Scientist: The target is Lin-28 homolog B, an RNA-binding protein.

Target sequence: VLILSTAFFYVVCTCDEEPFEPILAGSGYCKWFNVRMGFGFISMTSSEGKPVDPPLDVFVHQSKLVMEGFRSLREGEQVEFTFKRSSKGLESLRVTGPGGGPCSGSDRRPKGKAPPLKHHFKGIIDHH

Starting binder: SSISKFLLLQIIYEILRKLAKKESHEEIAREMKKEYGVDVELEREGDEMTITIRWDGDTFTIEFEIDDDFDEDDADFLFEPAVEFIFYFEDEQ

Predicted starting complex, target first:
Amino acid sequence: VLILSTAFFYVVCTCDEEPFEPILAGSGYCKWFNVRMGFGFISMTSSEGKPVDPPLDVFVHQSKLVMEGFRSLREGEQVEFTFKRSSKGLESLRVTGPGGGPCSGSDRRPKGKAPPLKHHFKGIIDHH
Amino acid sequence: SSISKFLLLQIIYEILRKLAKKESHEEIAREMKKEYGVDVELEREGDEMTITIRWDGDTFTIEFEIDDDFDEDDADFLFEPAVEFIFYFEDEQ
């Protein structure tokens, strides 16, 4: 479940049976992790014991990281995880370090608010 | 085919980080094409940066203010409103 993410799909497990995507096991490394937003991507190099080439990117939210303290990943850190397919792409459900141990995490921490440098953001999407 | 929101988030963040690392616009565009198969244009006019991402005839354009000290902390900070826009753009269509 992606806590507090207004834009991400989340799965609310109700008490009974509902259609679901299978939960798969994978491994790879942290591609990047934004400590301010609390999410990033894993580059999956193995799925269900089989190599994945080229690697596939798997979304990871800090709430899925198994570790003590501030939940984050360090760029390049090796991870093992479960994941599923969702409408937004592949997303992790539980992420550990190698052998099921805790994730290492990043030394970076979210900074306090900086003076406004960029306050004119505009976005447009065109469907042709 | 339509681009997934996770993929679009990743493309945007990687471009912002590469800009913070002072990669040239041409290098960024080449790398995004190689890794994700998308066409990227970066245009800067003074303090205004425009990034256009194209795939399968669709486009996504963002504009923001940038200065010469743009660094990774700035990239992280700017990413926040980009995420909000991506996940709410359906309501603006």
């Amino acid at each position: 479940v992606l806590i507090l993410s207004t834009a991400f799909f989340y799965v609310v497990c109700t008490c009974d049976e509902e259609p679901f995507e299978p939960i798969l096991a994978g491994s790879g490394y942290c591609k990047w992790f934004n400590v301010r937003m609390g999410f990033g991507f894993i580059s999956m190099t193995s799925s269900e014991g089989k190599p994945v080439d080229p690697p596939l990117d798997v979304f990871v939210h800090q709430s899925k990281l198994v570790m003590e303290g501030f939940r984050s990943l360090r760029e390049g850190e090796q991870v093992e995880f479960t994941f599923k397919r969702s409408s937004k792409g592949l997303e992790s459900l539980r992420v550990t370090g190698p052998g099921g141990g805790p994730c290492s995490g990043s030394d970076r921490r979210p900074k306090g608010k900086a003076p406004p440098l960029k306050h004119h953001f505009k976005g447009i999407i065109d469907h042709h | 085919s339509s681009i997934s929101k996770f993929l679009l988030l990743q493309i945007i963040y990687e471009i912002l980080r590469k800009l913070a690392k002072k990669e040239s616009h041409e290098e960024i565009a080449r790398e995004m094409k190689k890794e994700y198969g998308v066409d990227v244009e970066l245009e800067r006019e003074g303090d205004e940066m425009t990034i256009t991402i194209r795939w399968d005839g669709d486009t996504f354009t963002i504009e923001f203010e940038i200065d010469d000290d743009f660094d990774e902390d700035d990239a992280d900070f700017l990413f926040e409103p980009a995420v909000e826009f991506i996940f709410y753009f359906e309501d603006e269509q």

Where does this minibinder sit?

Colleague: Its helices cover an aromatic patch around the target's Trp32, Phe39 and Phe41, and its third strand pairs with the target's tail around Phe121. All structures and binding changes here are computed, not measured.

Scientist: Does Phe60Tyr in the binder strengthen binding over the starting design?

Colleague: Yes, stronger binding is predicted, making this the current lead. Either ring rests against the target's Ile125, and the hydroxyl finds no new partner, so the contacts leave the gain unexplained.

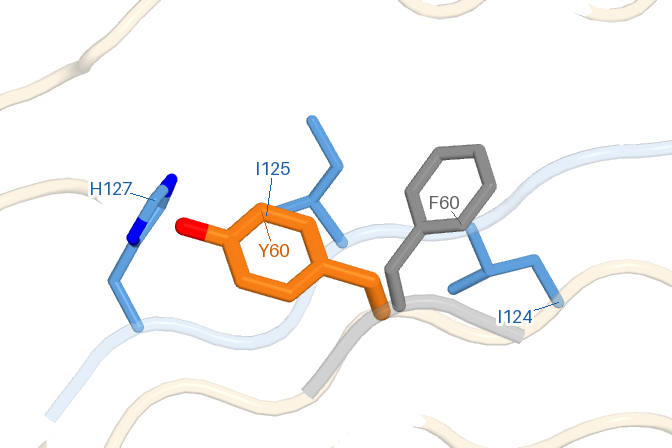
Phe60Tyr near the target's Ile124, Ile125 and His127, with the old side chain gray, the new one orange and target residues blue. In every panel, a dashed line is a polar contact in that particular model; the text counts only contacts that most of the models share.

Scientist: Tell me whether Tyr13Leu, in the first helix, leaves binding better or worse.

Colleague: Worse, by prediction. Tyrosine lies against the target's Trp32 and hydrogen-bonds to its Asn34. Leucine keeps Trp32 and reaches Phe39 but loses Asn34, suggesting this spot suits a ring with a polar tip.

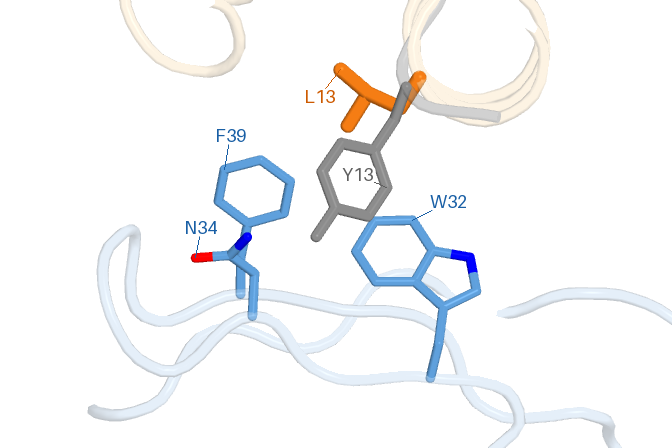
Tyr13Leu with the target's Trp32, Asn34 and Phe39.

Scientist: Suppose someone swaps in Pro81His, in the third helix. Is that an upgrade?

Colleague: No, a predicted downgrade. Both residues touch the target's Phe121, but elsewhere a salt bridge to its Lys31 and a hydrogen bond to its His128 disappear. Compact proline may seat the helix better.

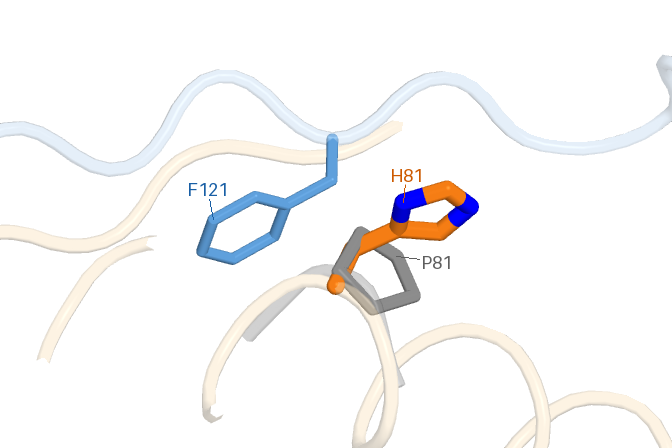
Pro81His beside the target's Phe121.

Scientist: Does Tyr13Leu with Glu65Asp bind more strongly than the current lead?

Colleague: No, predicted binding weakens greatly, and no reliable bound arrangement emerges. In the lead, Tyr13 holds the target's Trp32 and Asn34, while Glu65, on the third strand, lies along its Lys118 to His120. Disturbing both regions may be too much.

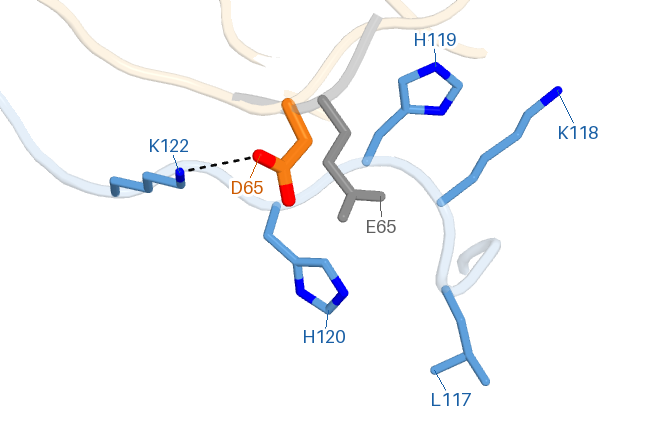
Glu65Asp with the target's Lys118, His119 and His120.

Scientist: Is Asp58Val with Pro81Lys better or worse?

Colleague: Worse in the model. On the third strand, valine still touches the target's His127 but cannot make aspartate's hydrogen bonds to His127 and His128. Lysine, like proline, meets the target's Phe121. Either substitution could be responsible.

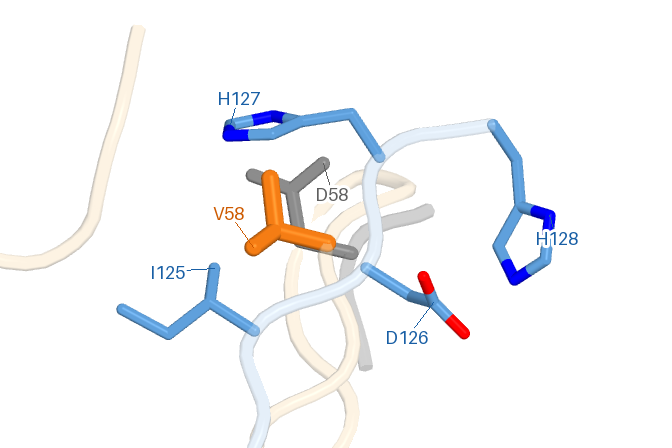
Asp58Val with the target's Asp126, His127 and His128.

Scientist: Would Leu78Ile, in the third helix, be an upgrade?

Colleague: Yes, a predicted upgrade, and it joins the current lead. Both side chains touch the target's His119 and Phe121. Isoleucine's earlier branching may fit better, though the contacts show no difference.

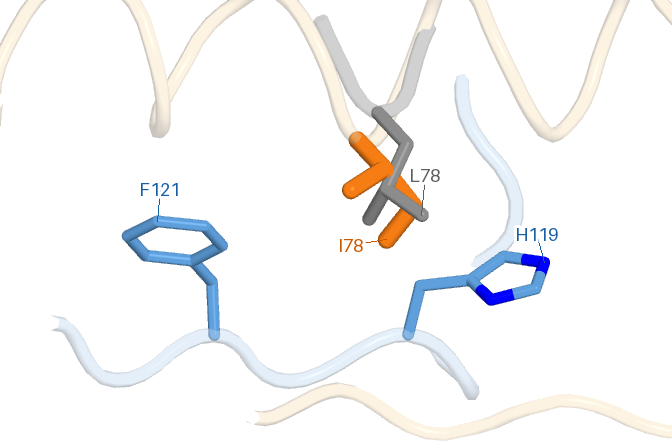
Leu78Ile with the target's His119 and Phe121.

Scientist: Does Thr59Ser, on the third strand, tighten binding?

Colleague: No, it is expected to weaken. Backbone pairing with the target's Asp126 survives, but the third helix loses touch with the target's Lys113 and Ile78 leaves its Phe121. How a missing methyl would cause that is unclear.

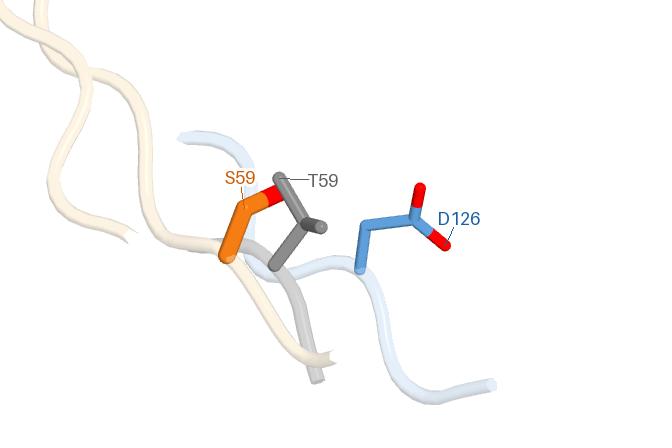
Thr59Ser beside the target's Asp126.

Scientist: Tell me how Leu9Phe, in the first helix, compares.

Colleague: Predicted binding is worse. The ring meets the target's Phe39 just as leucine does, while binder Ile78 and Phe87 lose contacts. The extra bulk may nudge the helices out of place.

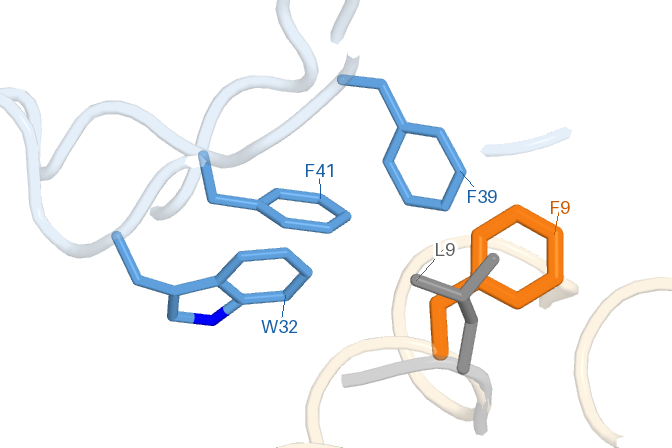
Leu9Phe with the target's Trp32, Phe39 and Phe41.

Scientist: Suppose Phe85Leu goes into the third helix. An upgrade?

Colleague: No, a computed downgrade. Phenylalanine spans the target's Phe121, Gly123, Ile124 and Ile125. Leucine misses Ile125, so it seems too small to cover this hydrophobic stretch.

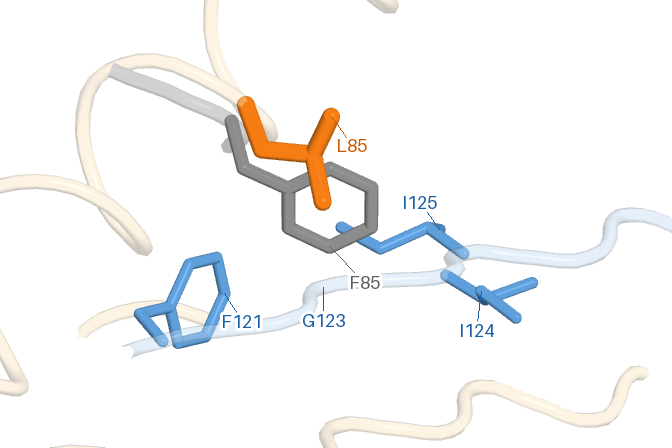
Phe85Leu with the target's Phe121, Gly123, Ile124 and Ile125.

Scientist: Does Glu63Ile, on the third strand, strengthen binding?

Colleague: No, predicted binding about matches the current lead, which stays. Isoleucine keeps the backbone pairing with the target's Lys122 and adds side-chain contact there. The backbone probably matters most here.

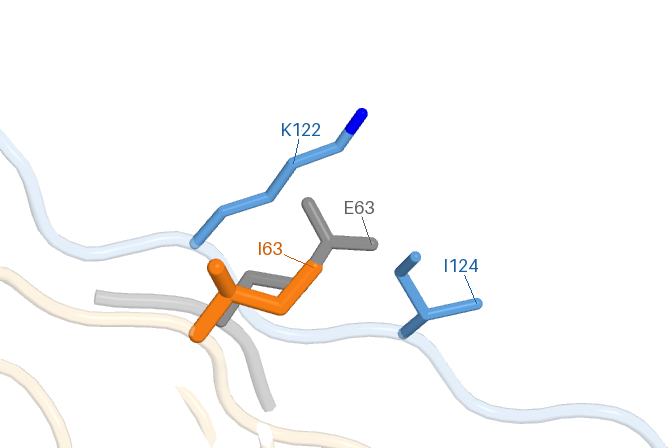
Glu63Ile with the target's Lys122 and Ile124.

Scientist: Are Phe6Tyr, Gln10Asn and Glu14Gln together, all in the first helix, better or worse?

Colleague: Far better, by prediction, and all three enter the current lead. Tyr6 keeps phenylalanine's place among the target's Phe41, Phe59 and Lys88 to Glu91, adding a hydrogen bond to Glu91. The shorter Asn10 retains hydrogen bonds to the target's Trp32 and Asp57. Gln14 trades a salt bridge with the target's Lys31 for contact with Trp32. Binder Tyr36 also gains a hydrogen bond to Asp57. This richer polar network may help, but no single substitution can be credited.

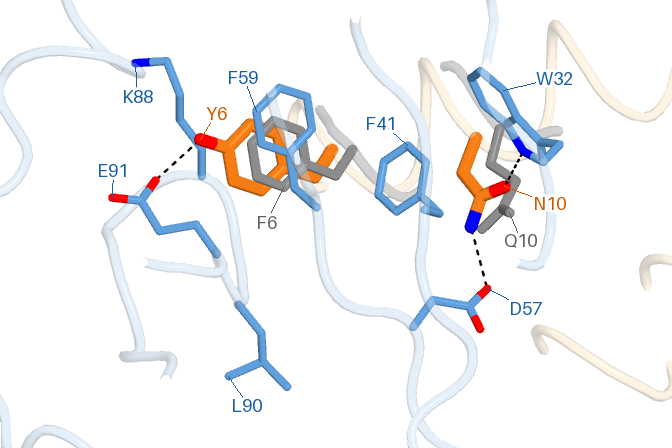
Phe6Tyr and Gln10Asn with the target's Trp32, Phe41, Asp57, Phe59 and Glu91.

Scientist: Would Thr59Ser with Phe79Leu be an upgrade?

Colleague: Yes, a modelled upgrade, and both are carried forward. Ser59 keeps the backbone pairing with the target's Asp126. In the third helix, Leu79 gives up the target's Trp32 for Asn34 while keeping Met37 and Phe39, and binder Ile78 regains Phe121. Serine alone fared worse earlier, which points toward leucine, but the background has changed too.

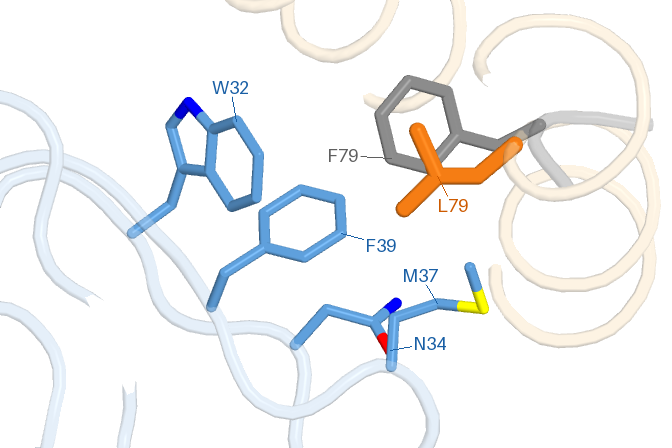
Phe79Leu with the target's Trp32, Asn34, Met37 and Phe39.

Scientist: Do Tyr36Phe, Glu65Asp and Leu79Phe together strengthen binding?

Colleague: No, predicted binding weakens. Without its hydroxyl, position 36 in the second helix loses hydrogen bonds to the target's Lys31 and Asp57. Asp65 moves from the target's Lys118 to bond with His120, and Phe79 returns from Asn34 to Trp32. The missing hydroxyl is a plausible cause, though not isolated.

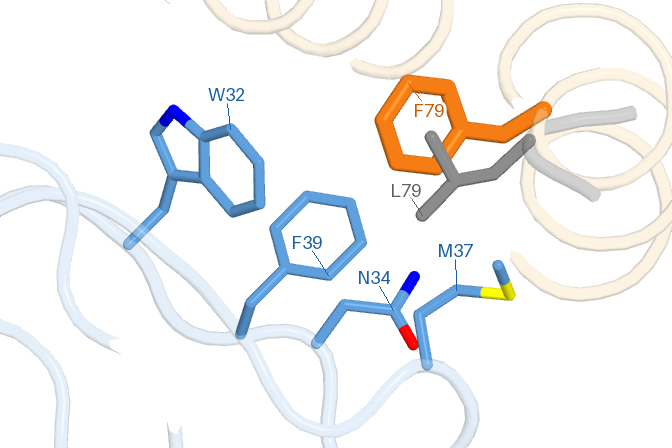
Leu79Phe with the target's Trp32, Asn34, Met37 and Phe39.

Scientist: Tell me whether Tyr36Leu with Glu65Ser does better or worse.

Colleague: Worse, as modelled. Ser65 gains hydrogen bonds to the target's Lys118 and His120, but Leu36 scarcely reaches its Lys31 and Asp57, and binder Glu35 loses its salt bridge to Lys31. The new bonds apparently cannot make up for those losses.

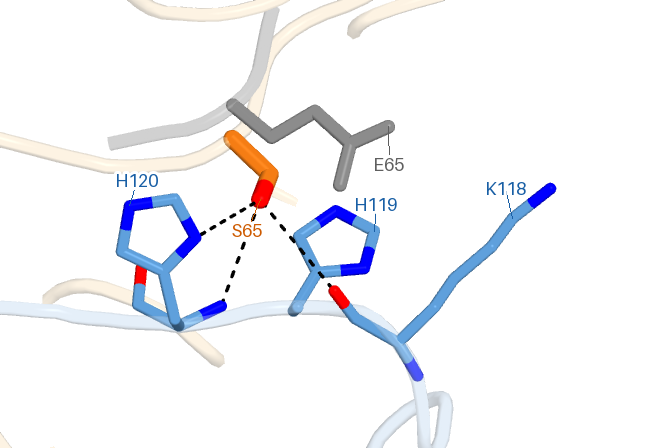
Glu65Ser with the target's Lys118, His119 and His120.

Scientist: Suppose Phe85Leu goes into the current lead. Is it an upgrade here?

Colleague: No, again a predicted downgrade. Leucine keeps the target's Gly123 and Ile125 but loses Phe121 and Ile124. The missing contacts differ from before, yet in both cases it covers less than the ring.

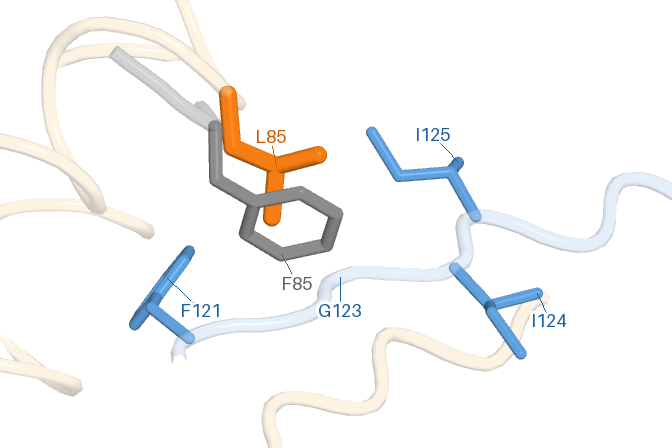
Phe85Leu with the target's Phe121, Gly123, Ile124 and Ile125.

Scientist: Do Ser4Ile, Tyr6Lys and Asp73Leu together give stronger binding?

Colleague: No, predicted binding is far weaker, with no trustworthy placement of the binder. In the lead, loop residue Ser4 only grazes the target, Tyr6 nestles against its Phe41 and Phe59, and Asp73 in the third helix forms a salt bridge with its Lys111. Putting a charge among those rings is probably costly, though losing the bridge may contribute.

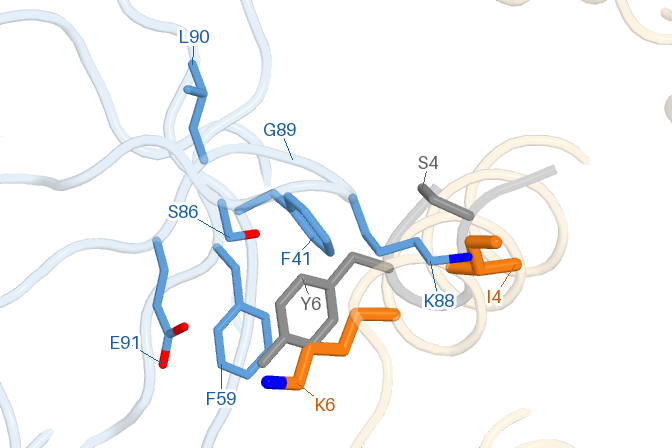
Tyr6Lys and Ser4Ile with the target's Phe41, Phe59, Lys88 and Glu91.

Scientist: Is Ser4Asn with Leu79Phe better or worse?

Colleague: Worse, by prediction. Asn4 makes fuller contact with the target's Lys88, while Phe79 again trades the target's Asn34 for Trp32, and binder Asp76 leaves its Arg36. This fits a preference for leucine at 79 without proving it.

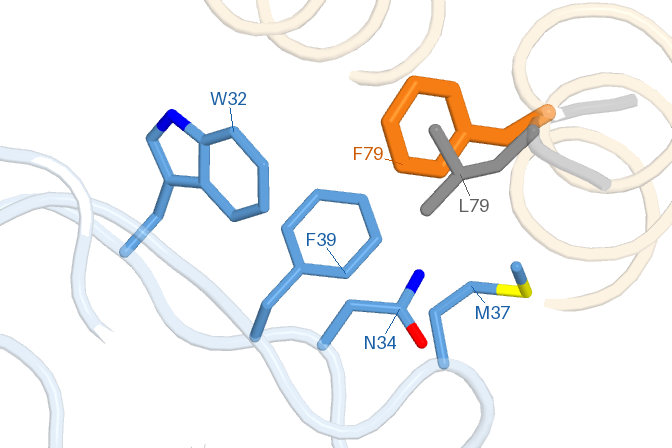
Leu79Phe with the target's Trp32, Asn34, Met37 and Phe39.

Scientist: Would Phe77Tyr, in the third helix, be an upgrade?

Colleague: No, more of a wash in the prediction, so phenylalanine stays. Tyrosine keeps the target's Ala114 and adds Arg36 and Pro115. These are loop residues, and touching them may contribute little.

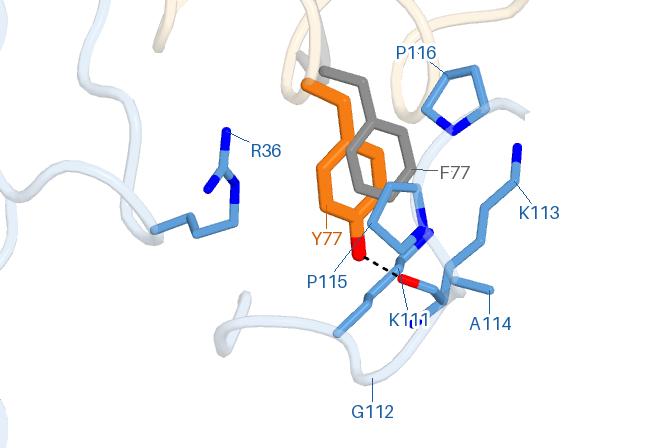
Phe77Tyr with the target's Arg36, Ala114 and Pro115.

Scientist: Which design comes out best overall?

Colleague: The one carrying Phe6Tyr, Gln10Asn, Glu14Gln, Thr59Ser, Phe60Tyr, Leu78Ile and Phe79Leu. It is predicted to bind far better than the start, with a confidently modelled interface.

Final binder: SSISKYLLLNIIYQILRKLAKKESHEEIAREMKKEYGVDVELEREGDEMTITIRWDGDSYTIEFEIDDDFDEDDADFILEPAVEFIFYFEDEQ

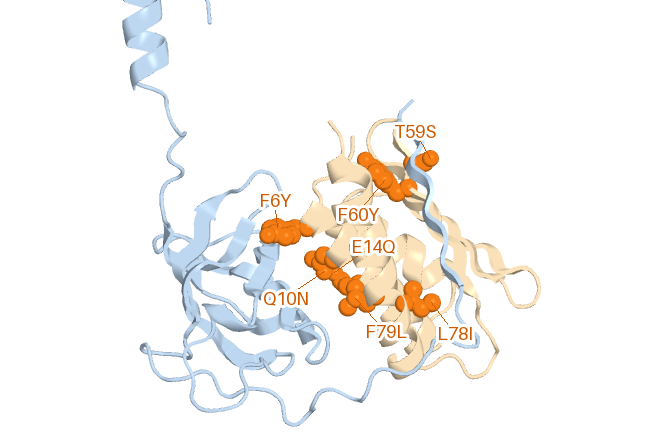
The final complex, with the target pale blue, the binder pale orange and side chains that differ from the start as orange spheres.

Scientist: So what does this target want from a binder?

Colleague: On its aromatic patch, the predictions favor hydrophobic contact edged with hydrogen bonds. That means binder Tyr6 reaching the target's Glu91, Tyr13 reaching its Asn34, and Asn10 and Tyr36 meeting its Asp57. Against the target's Phe39, leucine is favored over phenylalanine at binder position 9 and, less certainly, at 79.

Along the target's tail, they favor backbone pairing through binder residues 59, 61 and 63, with Tyr60 beside it and Ile78, Pro81 and the full ring of Phe85 around the target's Phe121. Acidic binder residues such as Asp73 complement the target's basic loops.

The models argue against shrinking binder Phe85, enlarging Leu9 or replacing Pro81 or Tyr13 and, from combined substitutions only, against a charge at 6 or losing the hydroxyl at 36. Extra contact at 63 or 77 brings no clear predicted gain.